Scientist: The target is a SurA N-terminal domain-containing protein from unclassified Candidatus Aminicenantes. Its site is mostly helical, with hydrophobic side chains bordered by charged ones.

The target sequence is: MAPVLLLLWLHPGQPQVVDCIVAEVNGKALTLTDVRILQEFAIGPEHKDGDPPVTLRQTLEEAINRRVVIDLVREDIEVTKKETDDLLLLWKGRFEAEQWQERLAAYGLQEEALRPYLEEVIRYIKTIDLRFGRGVDVSRQDIERYYEEEYRPFERSLGREPKPLVQAAAEIEDRLKSEKAGQQATTWVRSLRAQAEVRINDRCLEQAR

The starting 68-residue minibinder is: MKEFFNLLKKYSKAVEEGDEEAEEELFEELAEEFEKESGKYSEWVFFILAYIFGDPAKRAIEKLERRV

Co-folded model of the target and the binder:
């Protein structure tokens, strides 16, 4: 029966033992399983498609940051079933079909198990957009400064004659609004995290390697 | 939908590199593909996915969404 004993180590998805609470955010738990799923399916808006895989610790840090925001606005930001259904379909589209099924099987998951994580991403992004998406102003001076200090040098570095300010202004304004909103969001999330009750269990995290 | 993902990735790269000809061509392709796909899915889903293809892609989606 020695060959049969090799089958006893069958599945990485065995439900035994290794799950633990890796972090608490304002009294609400994140488990090691949560973070492994987030990592395995690259769930979250923080990394570009095609980027190298991030570590489990990076995944955890990003999840904590989302949770501090979500905890603030939980009931005020609605996420519909259709929004979650749609995001699941589109997220699945980032993977080859065989790869997707293999990842689900490796963790013993049905596709529906991903919905709570995707719902949190939707709520997080809606919160960021509602707070920073419309209230960011840029001044004419900011546009003029960017034109002289960034736009012109960049165009010349490419061997091109820069367009006049009047032709570039709308593009510069869009870019500055986006950059300023992103900076404000980052600063705000850091501030929320600094005020939150965050506890990380490093021993739990190191079990996953 | 993979075509849309590929276009977002290429568009973001073209903007970052300052390749204005590619940028213009890819934006027109994005607009066409967005028209095909946008009625099938919730608005927020496209906005969320744009985050993972870079800031230029996010701004492009914002422009396309404002046409409604």
């Amino acid at each position: 029966m020695a060959p049969v004993l090799l089958l006893l180590w069958l599945h990485p998805g065995q439900p035994q033992v290794v799950d633990c609470i890796v972090a608490e955010v304002n009294g609400k738990a994140l488990t090691l399983t949560d973070v492994r799923i987030l990592q395995e399916f690259a769930i979250g808006p923080e990394h570009k498609d095609g980027d190298p895989p991030v570590t489990l610790r990076q995944t955890l840090e990003e999840a904590i940051n989302r949770r501090v925001v979500i905890d603030l606005v939980r009931e005020d930001i609605e996420v519909t079933k259709k929004e979650t259904d749609d995001l699941l379909l589109l997220w699945k589209g980032r993977f080859e079909a065989e790869q997707w099924q293999e990842r689900l099987a490796a963790y013993g998951l049905q596709e529906e198990a991903l919905r709570p994580y995707l719902e949190e991403v939707i709520r997080y992004i809606k919160t960021i957009d509602l707070r920073f998406g419309r209230g960011v102003d840029v001044s004419r001076q900011d546009i003029e400064r960017y034109y002289e200090e960034e736009y012109r040098p960049f165009e010349r570095s490419l061997g091109r004659e820069p367009k006049p300010l009047v032709q570039a202004a709308a593009e510069i304004e869009d870019r500055l609004k986006s950059e300023k909103a992103g900076q404000q969001a980052t600063t705000w999330v850091r501030s929320l995290r600094a005020q939150a009750e965050v506890r990380i269990n490093d021993r739990c995290l190191e079990q996953a390697r | 939908m993979k075509e849309f993902f590929n276009l977002l990735k290429k568009y973001s790269k073209a903007v970052e590199e300052g390749d204005e000809e590619a940028e213009e061509e890819l934006f027109e392709e994005l607009a066409e593909e967005f028209e095909k796909e946008s009625g099938k899915y919730s608005e927020w889903v496209f906005f969320i996915l744009a985050y993972i293809f870079g800031d230029p892609a996010k701004r492009a989606i914002e422009k396309l969404e404002r046409r409604v």

Colleague: Every structure and binding effect here is computed rather than measured. Each trial mutates the parent sequence, meaning the best binder so far.

Scientist: Is F5Y predicted to make the binder engage the target more strongly?

Colleague: Yes, more strongly in the model, so it is kept. In the binder's first helix, Phe5 rests against target Leu90 and Gly93. Tyrosine instead meets target Arg94 and hydrogen-bonds to Asp49, so its hydroxyl may suit this polar edge.

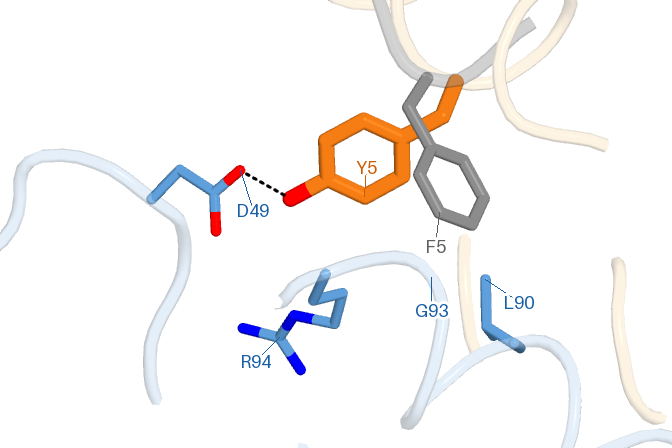
F5Y near target Asp49, Leu90 and Arg94, with the old side chain gray, the new orange and target residues blue. Throughout, dashed lines are the polar contacts of just the one model drawn; the discussion ignores those that don't recur across predictions.

Scientist: Is it true that R59A binds more poorly in the predictions?

Colleague: Yes, predicted binding falls. Arg59, in the binder's fourth helix, lies against target Asp174 and Arg175. Alanine makes no lasting contact, probably because it is too short.

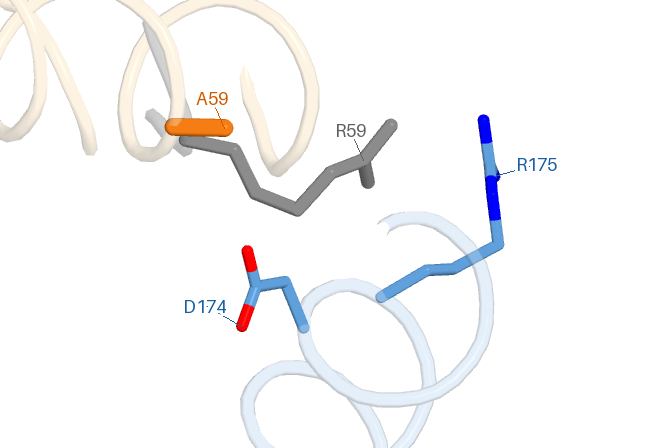
R59A beside target Asp174 and Arg175.

Scientist: Does K2S/Y5N/I52L reduce the modelled hold?

Colleague: Yes, the modelled hold is reduced. Binder Ser2 sits clear, Asn5 hydrogen-bonds to the target's Gly93 backbone instead of Asp49, and third-helix Leu52 keeps target Trp91 but loses Pro45 and Lys48. The binder also shifts, and no single mutation can be blamed.

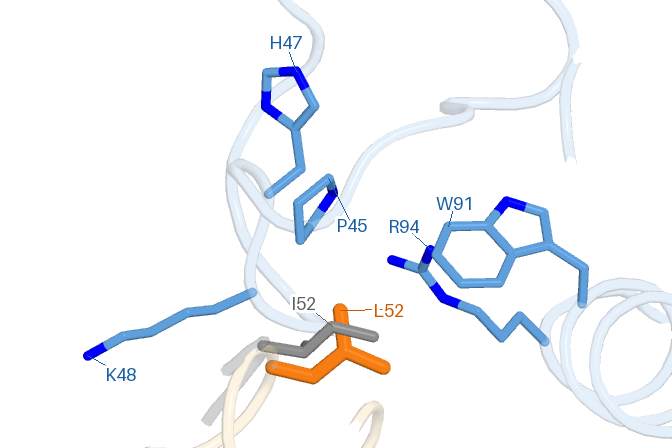
I52L among target Pro45, Lys48 and Trp91.

Scientist: Does E20F compromise predicted binding?

Colleague: Yes, it is predicted to. Glu20, in the binder's second helix, forms a salt bridge with target Arg160. Phenylalanine instead meets target Tyr151, Glu171 and Arg175, while binder Asp55 loses its hydrogen bond to target Ser178. The ring may draw this end into a less suitable arrangement.

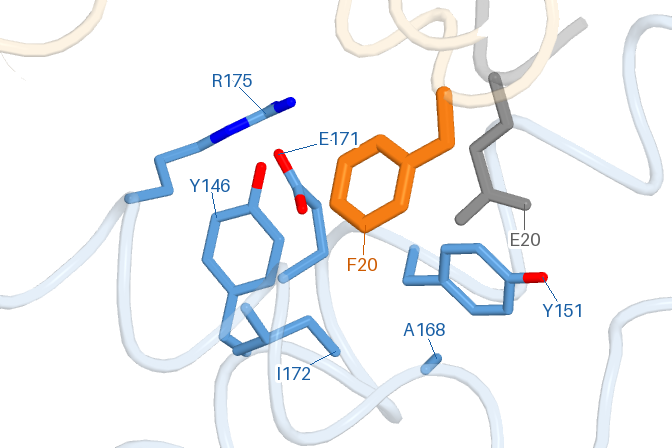
E20F near target Tyr151, Glu171 and Arg175, with the old binder overlaid on the new pose.

Scientist: Is the binder improved by V45H?

Colleague: It appears not; predicted binding worsens greatly. Val45, in the binder's third helix, sits against target Asp86 and Leu90. Histidine keeps both and adds a hydrogen bond to the Asp86 backbone, but nearby binder residues lose contacts, suggesting it is too bulky or polar.

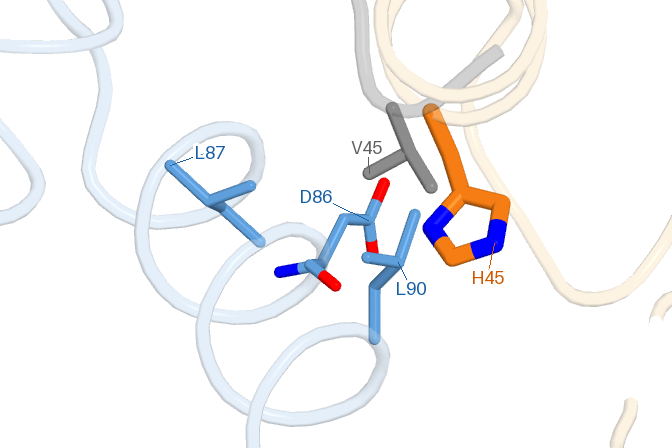
V45H beside target Asp86, Leu87 and Leu90.

Scientist: Will Y51R strengthen the computed engagement?

Colleague: No, computed engagement weakens. Binder Tyr51 lies on target Ile125 and Ile128. Arginine gains a salt bridge to target Glu46 but loses Ile128, and binder Tyr5 releases target Asp49. A ring may suit that hydrophobic surface better.

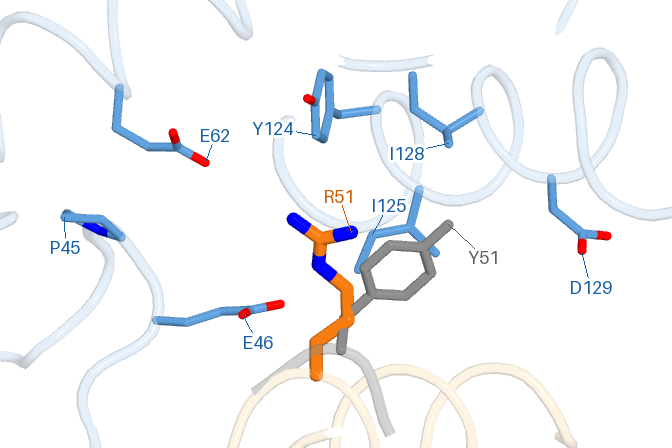
Y51R near target Glu46, Ile125 and Ile128.

Scientist: Is the S42R variant expected to bind more poorly?

Colleague: Yes, far more poorly in the model. Ser42, in the loop before the binder's third helix, hydrogen-bonds to target Asp86 through both backbone and side chain. Arginine retains only the backbone bond and moves from target Glu83 to Lys82. A small residue probably fits better.

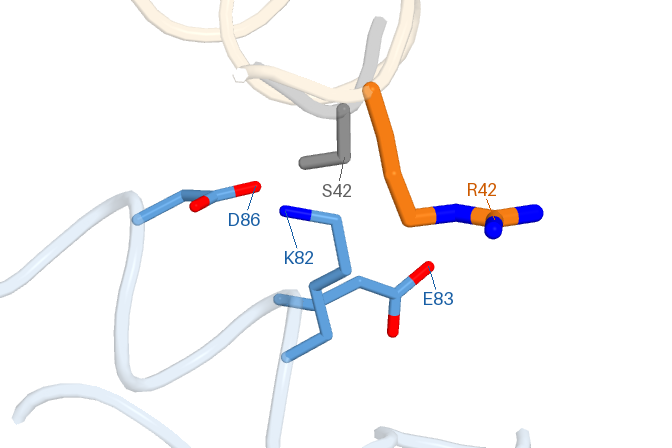
S42R beside target Lys82, Glu83 and Asp86.

Scientist: Does E20K loosen the predicted hold?

Colleague: No, the predicted hold is about the same, so the parent sequence stays. Lysine still touches target Arg160, with like charges replacing the salt bridge, which suggests that bridge contributes little.

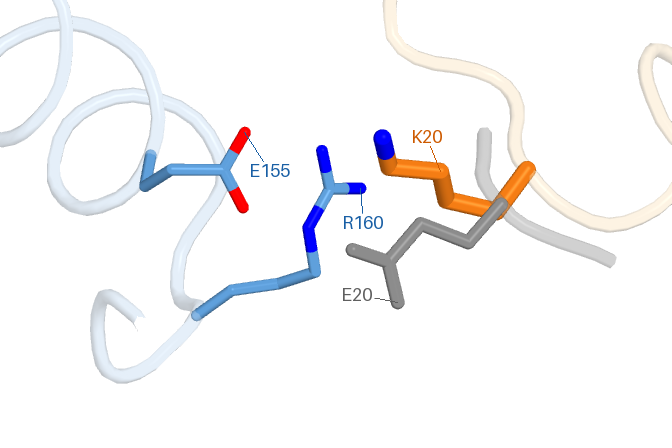
E20K near target Glu155 and Arg160.

Scientist: Does E20L/I48L compromise modelled binding?

Colleague: Yes, modelled binding suffers. Binder Leu20 touches target Arg160 without a salt bridge, and third-helix Leu48 keeps isoleucine's target partners, Leu87, Ile122 and Ile125. Binder Tyr5 and Val45 lose contacts, perhaps because the different branching at 48 disturbs the fit, though neither mutation is isolated.

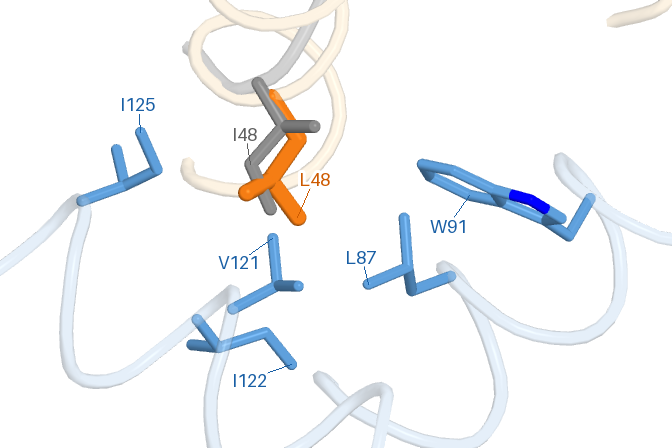
I48L among target Leu87, Ile122 and Ile125.

Scientist: Does W44G/D55E improve the binder?

Colleague: Apparently not; computed binding worsens. Binder Trp44 spans target Glu83, Ile125, Lys126 and Asp129, whereas glycine only grazes Glu83. Binder Glu55 rests on target Arg175 and Ser178 without aspartate's hydrogen bond. Losing the large ring is a plausible cause, but either mutation could contribute.

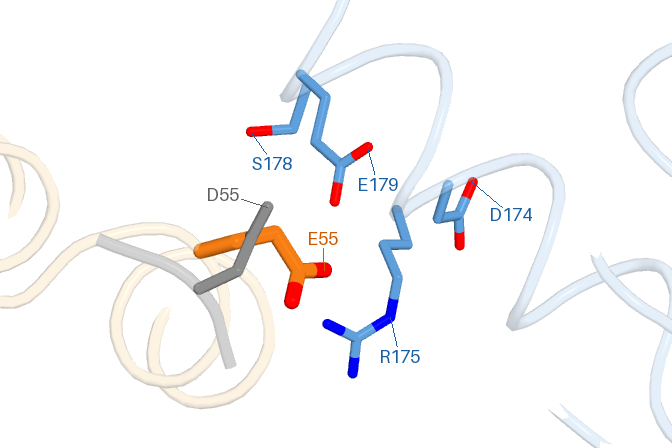
D55E near target Arg175, Ser178 and Glu179.

Scientist: Is L49A expected to make the binder engage more strongly?

Colleague: No, about as strongly in the model, and it is not kept. Leucine and alanine both touch target Leu90, so bulk seems dispensable at this third-helix position.

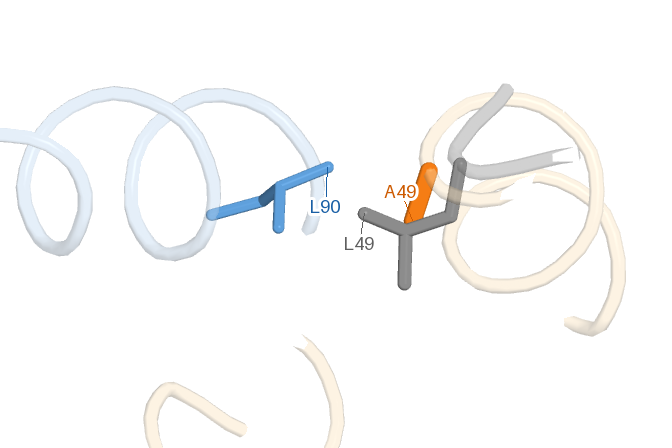
L49A beside target Leu90.

Scientist: Is it true that E20L/Y41I/S42R has poorer predicted binding?

Colleague: Yes, it is predicted to be far poorer. The original residues contact target Arg160, Asp86 and Glu83, but the variant cannot be placed reliably, so its contacts offer no explanation. S42R, very damaging alone, is a likely contributor.

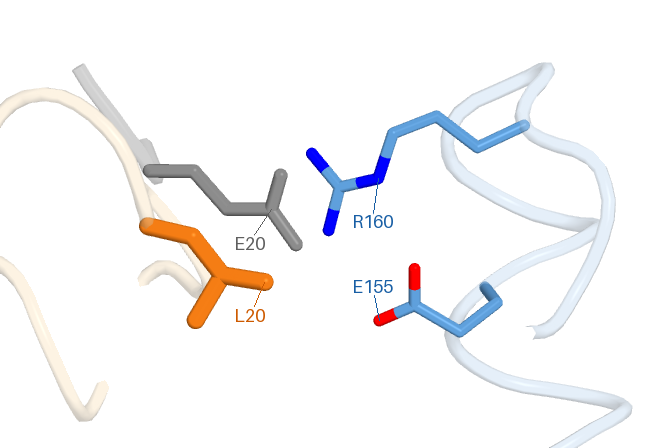
E20L near target Glu155 and Arg160, with the variant overlaid on the earlier design's pose.

Scientist: Does E20S/I48L reduce the computed hold?

Colleague: Yes, the computed hold weakens. Binder Ser20 only brushes target Arg160, and Leu48 keeps target Leu87 but loses Ile122 and Ile125. Both variants carrying I48L fare worse, which casts suspicion on leucine there, although each also changes position 20.

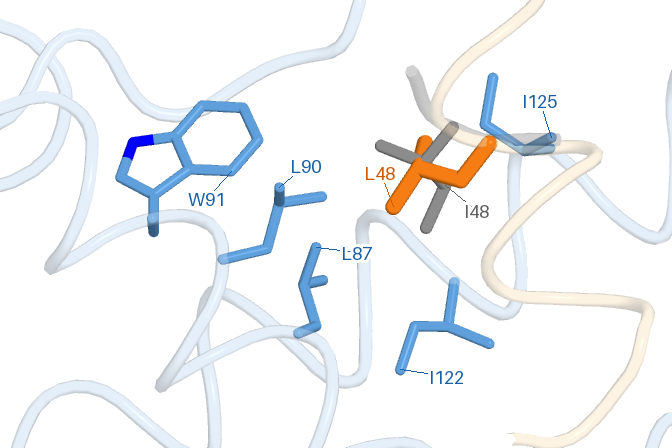
I48L near target Leu87, Ile122 and Ile125.

Scientist: Does K2H/L49Y/I52Q compromise predicted binding relative to the parent sequence?

Colleague: Yes, the model says it does. Binder His2 has no stable partner, and Tyr49 stays on target Leu90. Binder Gln52 trades target Pro45 and Trp91 for hydrogen bonds to Arg94 and the His47 backbone. These may not repay the lost hydrophobic packing, although the mutations' effects cannot be separated.

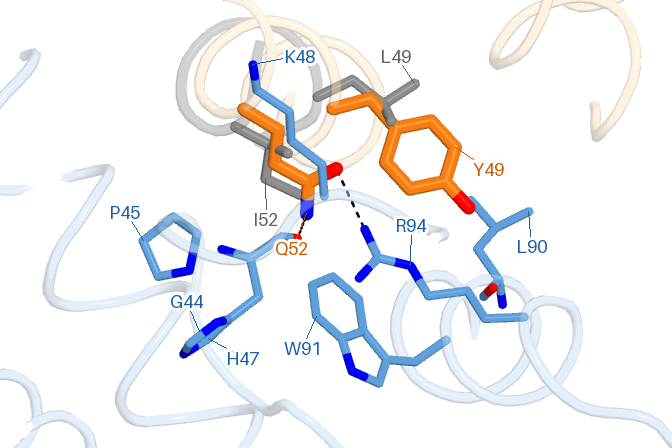
I52Q and L49Y near target His47, Leu90, Trp91 and Arg94.

Scientist: Is the binder improved by R59Q?

Colleague: It appears not; predicted binding hardly changes, and the parent sequence stays. Glutamine still reaches target Asp174 but gives up the contact with Arg175, along with the pairing of like charges. Since alanine does worse, reach seems to matter more here than positive charge.

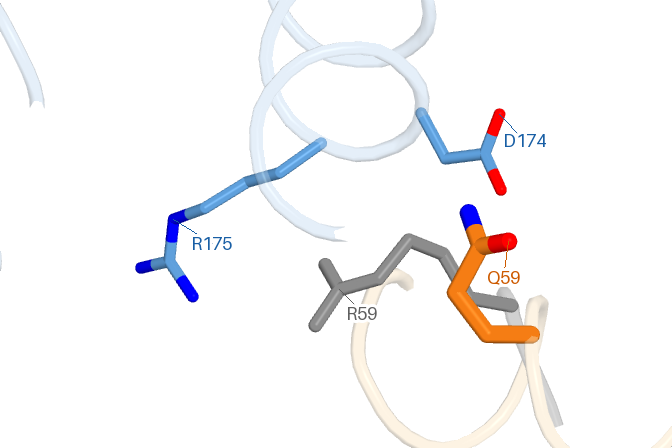
R59Q beside target Asp174 and Arg175.

Scientist: Will F47K let the modelled binder engage the target more strongly?

Colleague: Yes, it is predicted to engage more strongly, so F47K joins F5Y in the parent sequence. Phe47, in the binder's third helix, scarcely reaches target Asp129, whereas lysine lies against it and forms a salt bridge. A positive charge probably suits this acidic neighbor better than a ring. Elsewhere, binder Lys2 and Glu16 gain salt bridges to target Glu96 and Lys48. Binder Tyr5 switches from target Asp49 to Glu46, and binder Ser42 loses its side-chain hydrogen bond.

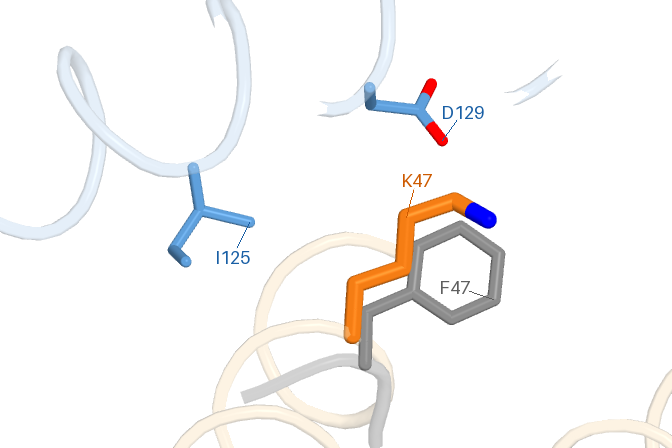
F47K near target Ile125 and Asp129.

Scientist: Is the E20K/I48V variant expected to bind more poorly than the parent sequence?

Colleague: No, it is computed to bind more strongly, and both mutations are kept. Binder Lys20 again touches target Arg160 without the salt bridge. Binder Val48 retains target Leu87, Trp91 and Val121 but leaves Ile122 and Ile125. Meanwhile binder Val45 regains target Leu90, and binder Tyr51 hydrogen-bonds to target Glu62. E20K alone is neutral in the earlier parent sequence, so the smaller valine may be letting the helix settle, but I48V is not tested by itself.

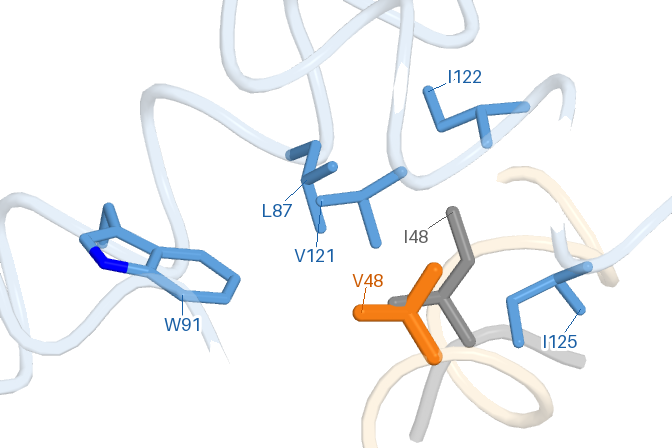
I48V among target Leu87, Trp91 and Val121.

Scientist: Does S12V/D55L/R59L reduce the predicted hold?

Colleague: No, the predicted hold becomes firmer, and all three are kept. Binder position 12, in the first helix, has no lasting target contact before or after. In the fourth helix, Asp55 has by now lost its partners, whereas Leu55 rests on target Glu179. Binder Leu59 stays on target Arg175, shedding both the like-charge pairing and a salt bridge to Glu179. The leucines may suit the hydrocarbon stems of these charged side chains. Binder Lys13 also gains a salt bridge to target Asp49, and no one mutation can take the credit.

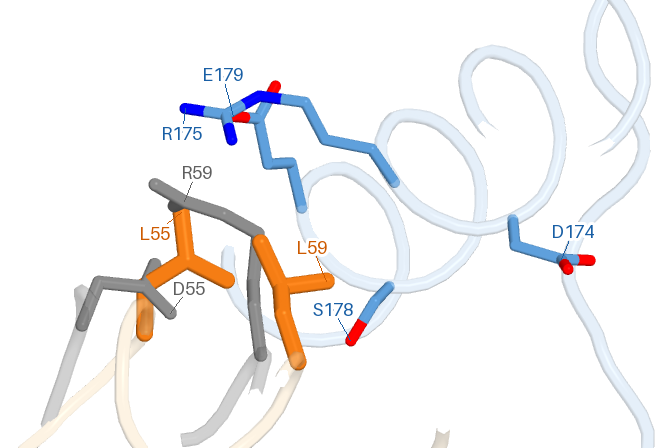
R59L and D55L near target Asp174, Arg175, Ser178 and Glu179.

Scientist: Which design is best overall?

Colleague: The one carrying F5Y/S12V/E20K/F47K/I48V/D55L/R59L. It is predicted to bind far better than the starting minibinder, and its interface is modelled with confidence.

Its sequence is: MKEFYNLLKKYVKAVEEGDKEAEEELFEELAEEFEKESGKYSEWVFKVLAYIFGLPAKLAIEKLERRV

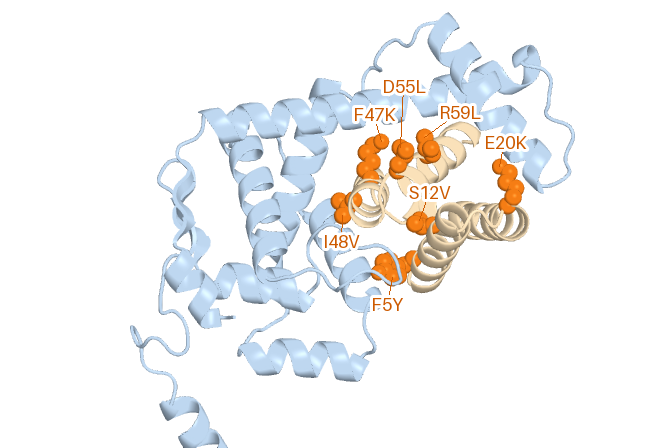
The final complex, with the target pale blue, the binder pale orange and side chains that differ from the start as orange spheres.

Scientist: What does this target want from a binder?

Colleague: The predictions favor an interface built on the binder's third helix. Valines at 45 and 48 and isoleucine at 52 cover the hydrophobic patch of target Leu87, Leu90, Trp91 and Val121, while the large rings of binder Trp44 and Tyr51 lie on target Ile125. Position 49 tolerates alanine, and the preceding loop does best with a small serine at 42, beside target Asp86.

Around that core, they favor tyrosine at 5 for the polar edge by target Arg94, and lysine over phenylalanine at 47, although its salt bridge is not among the final design's contacts. Position 59 seems to need enough length to reach target Asp174 or Arg175, but no charge, and the best design has leucines at both 55 and 59.

The predictions argue most strongly against arginine at 42 and histidine at 45, and also against phenylalanine at 20, arginine at 51 and alanine at 59. Glycine at 44, leucine at 48 and replacements for Ile52 look unfavorable too, though they are seen only in combinations. A new hydrogen bond or salt bridge does not ensure better predicted binding when packing is lost around it.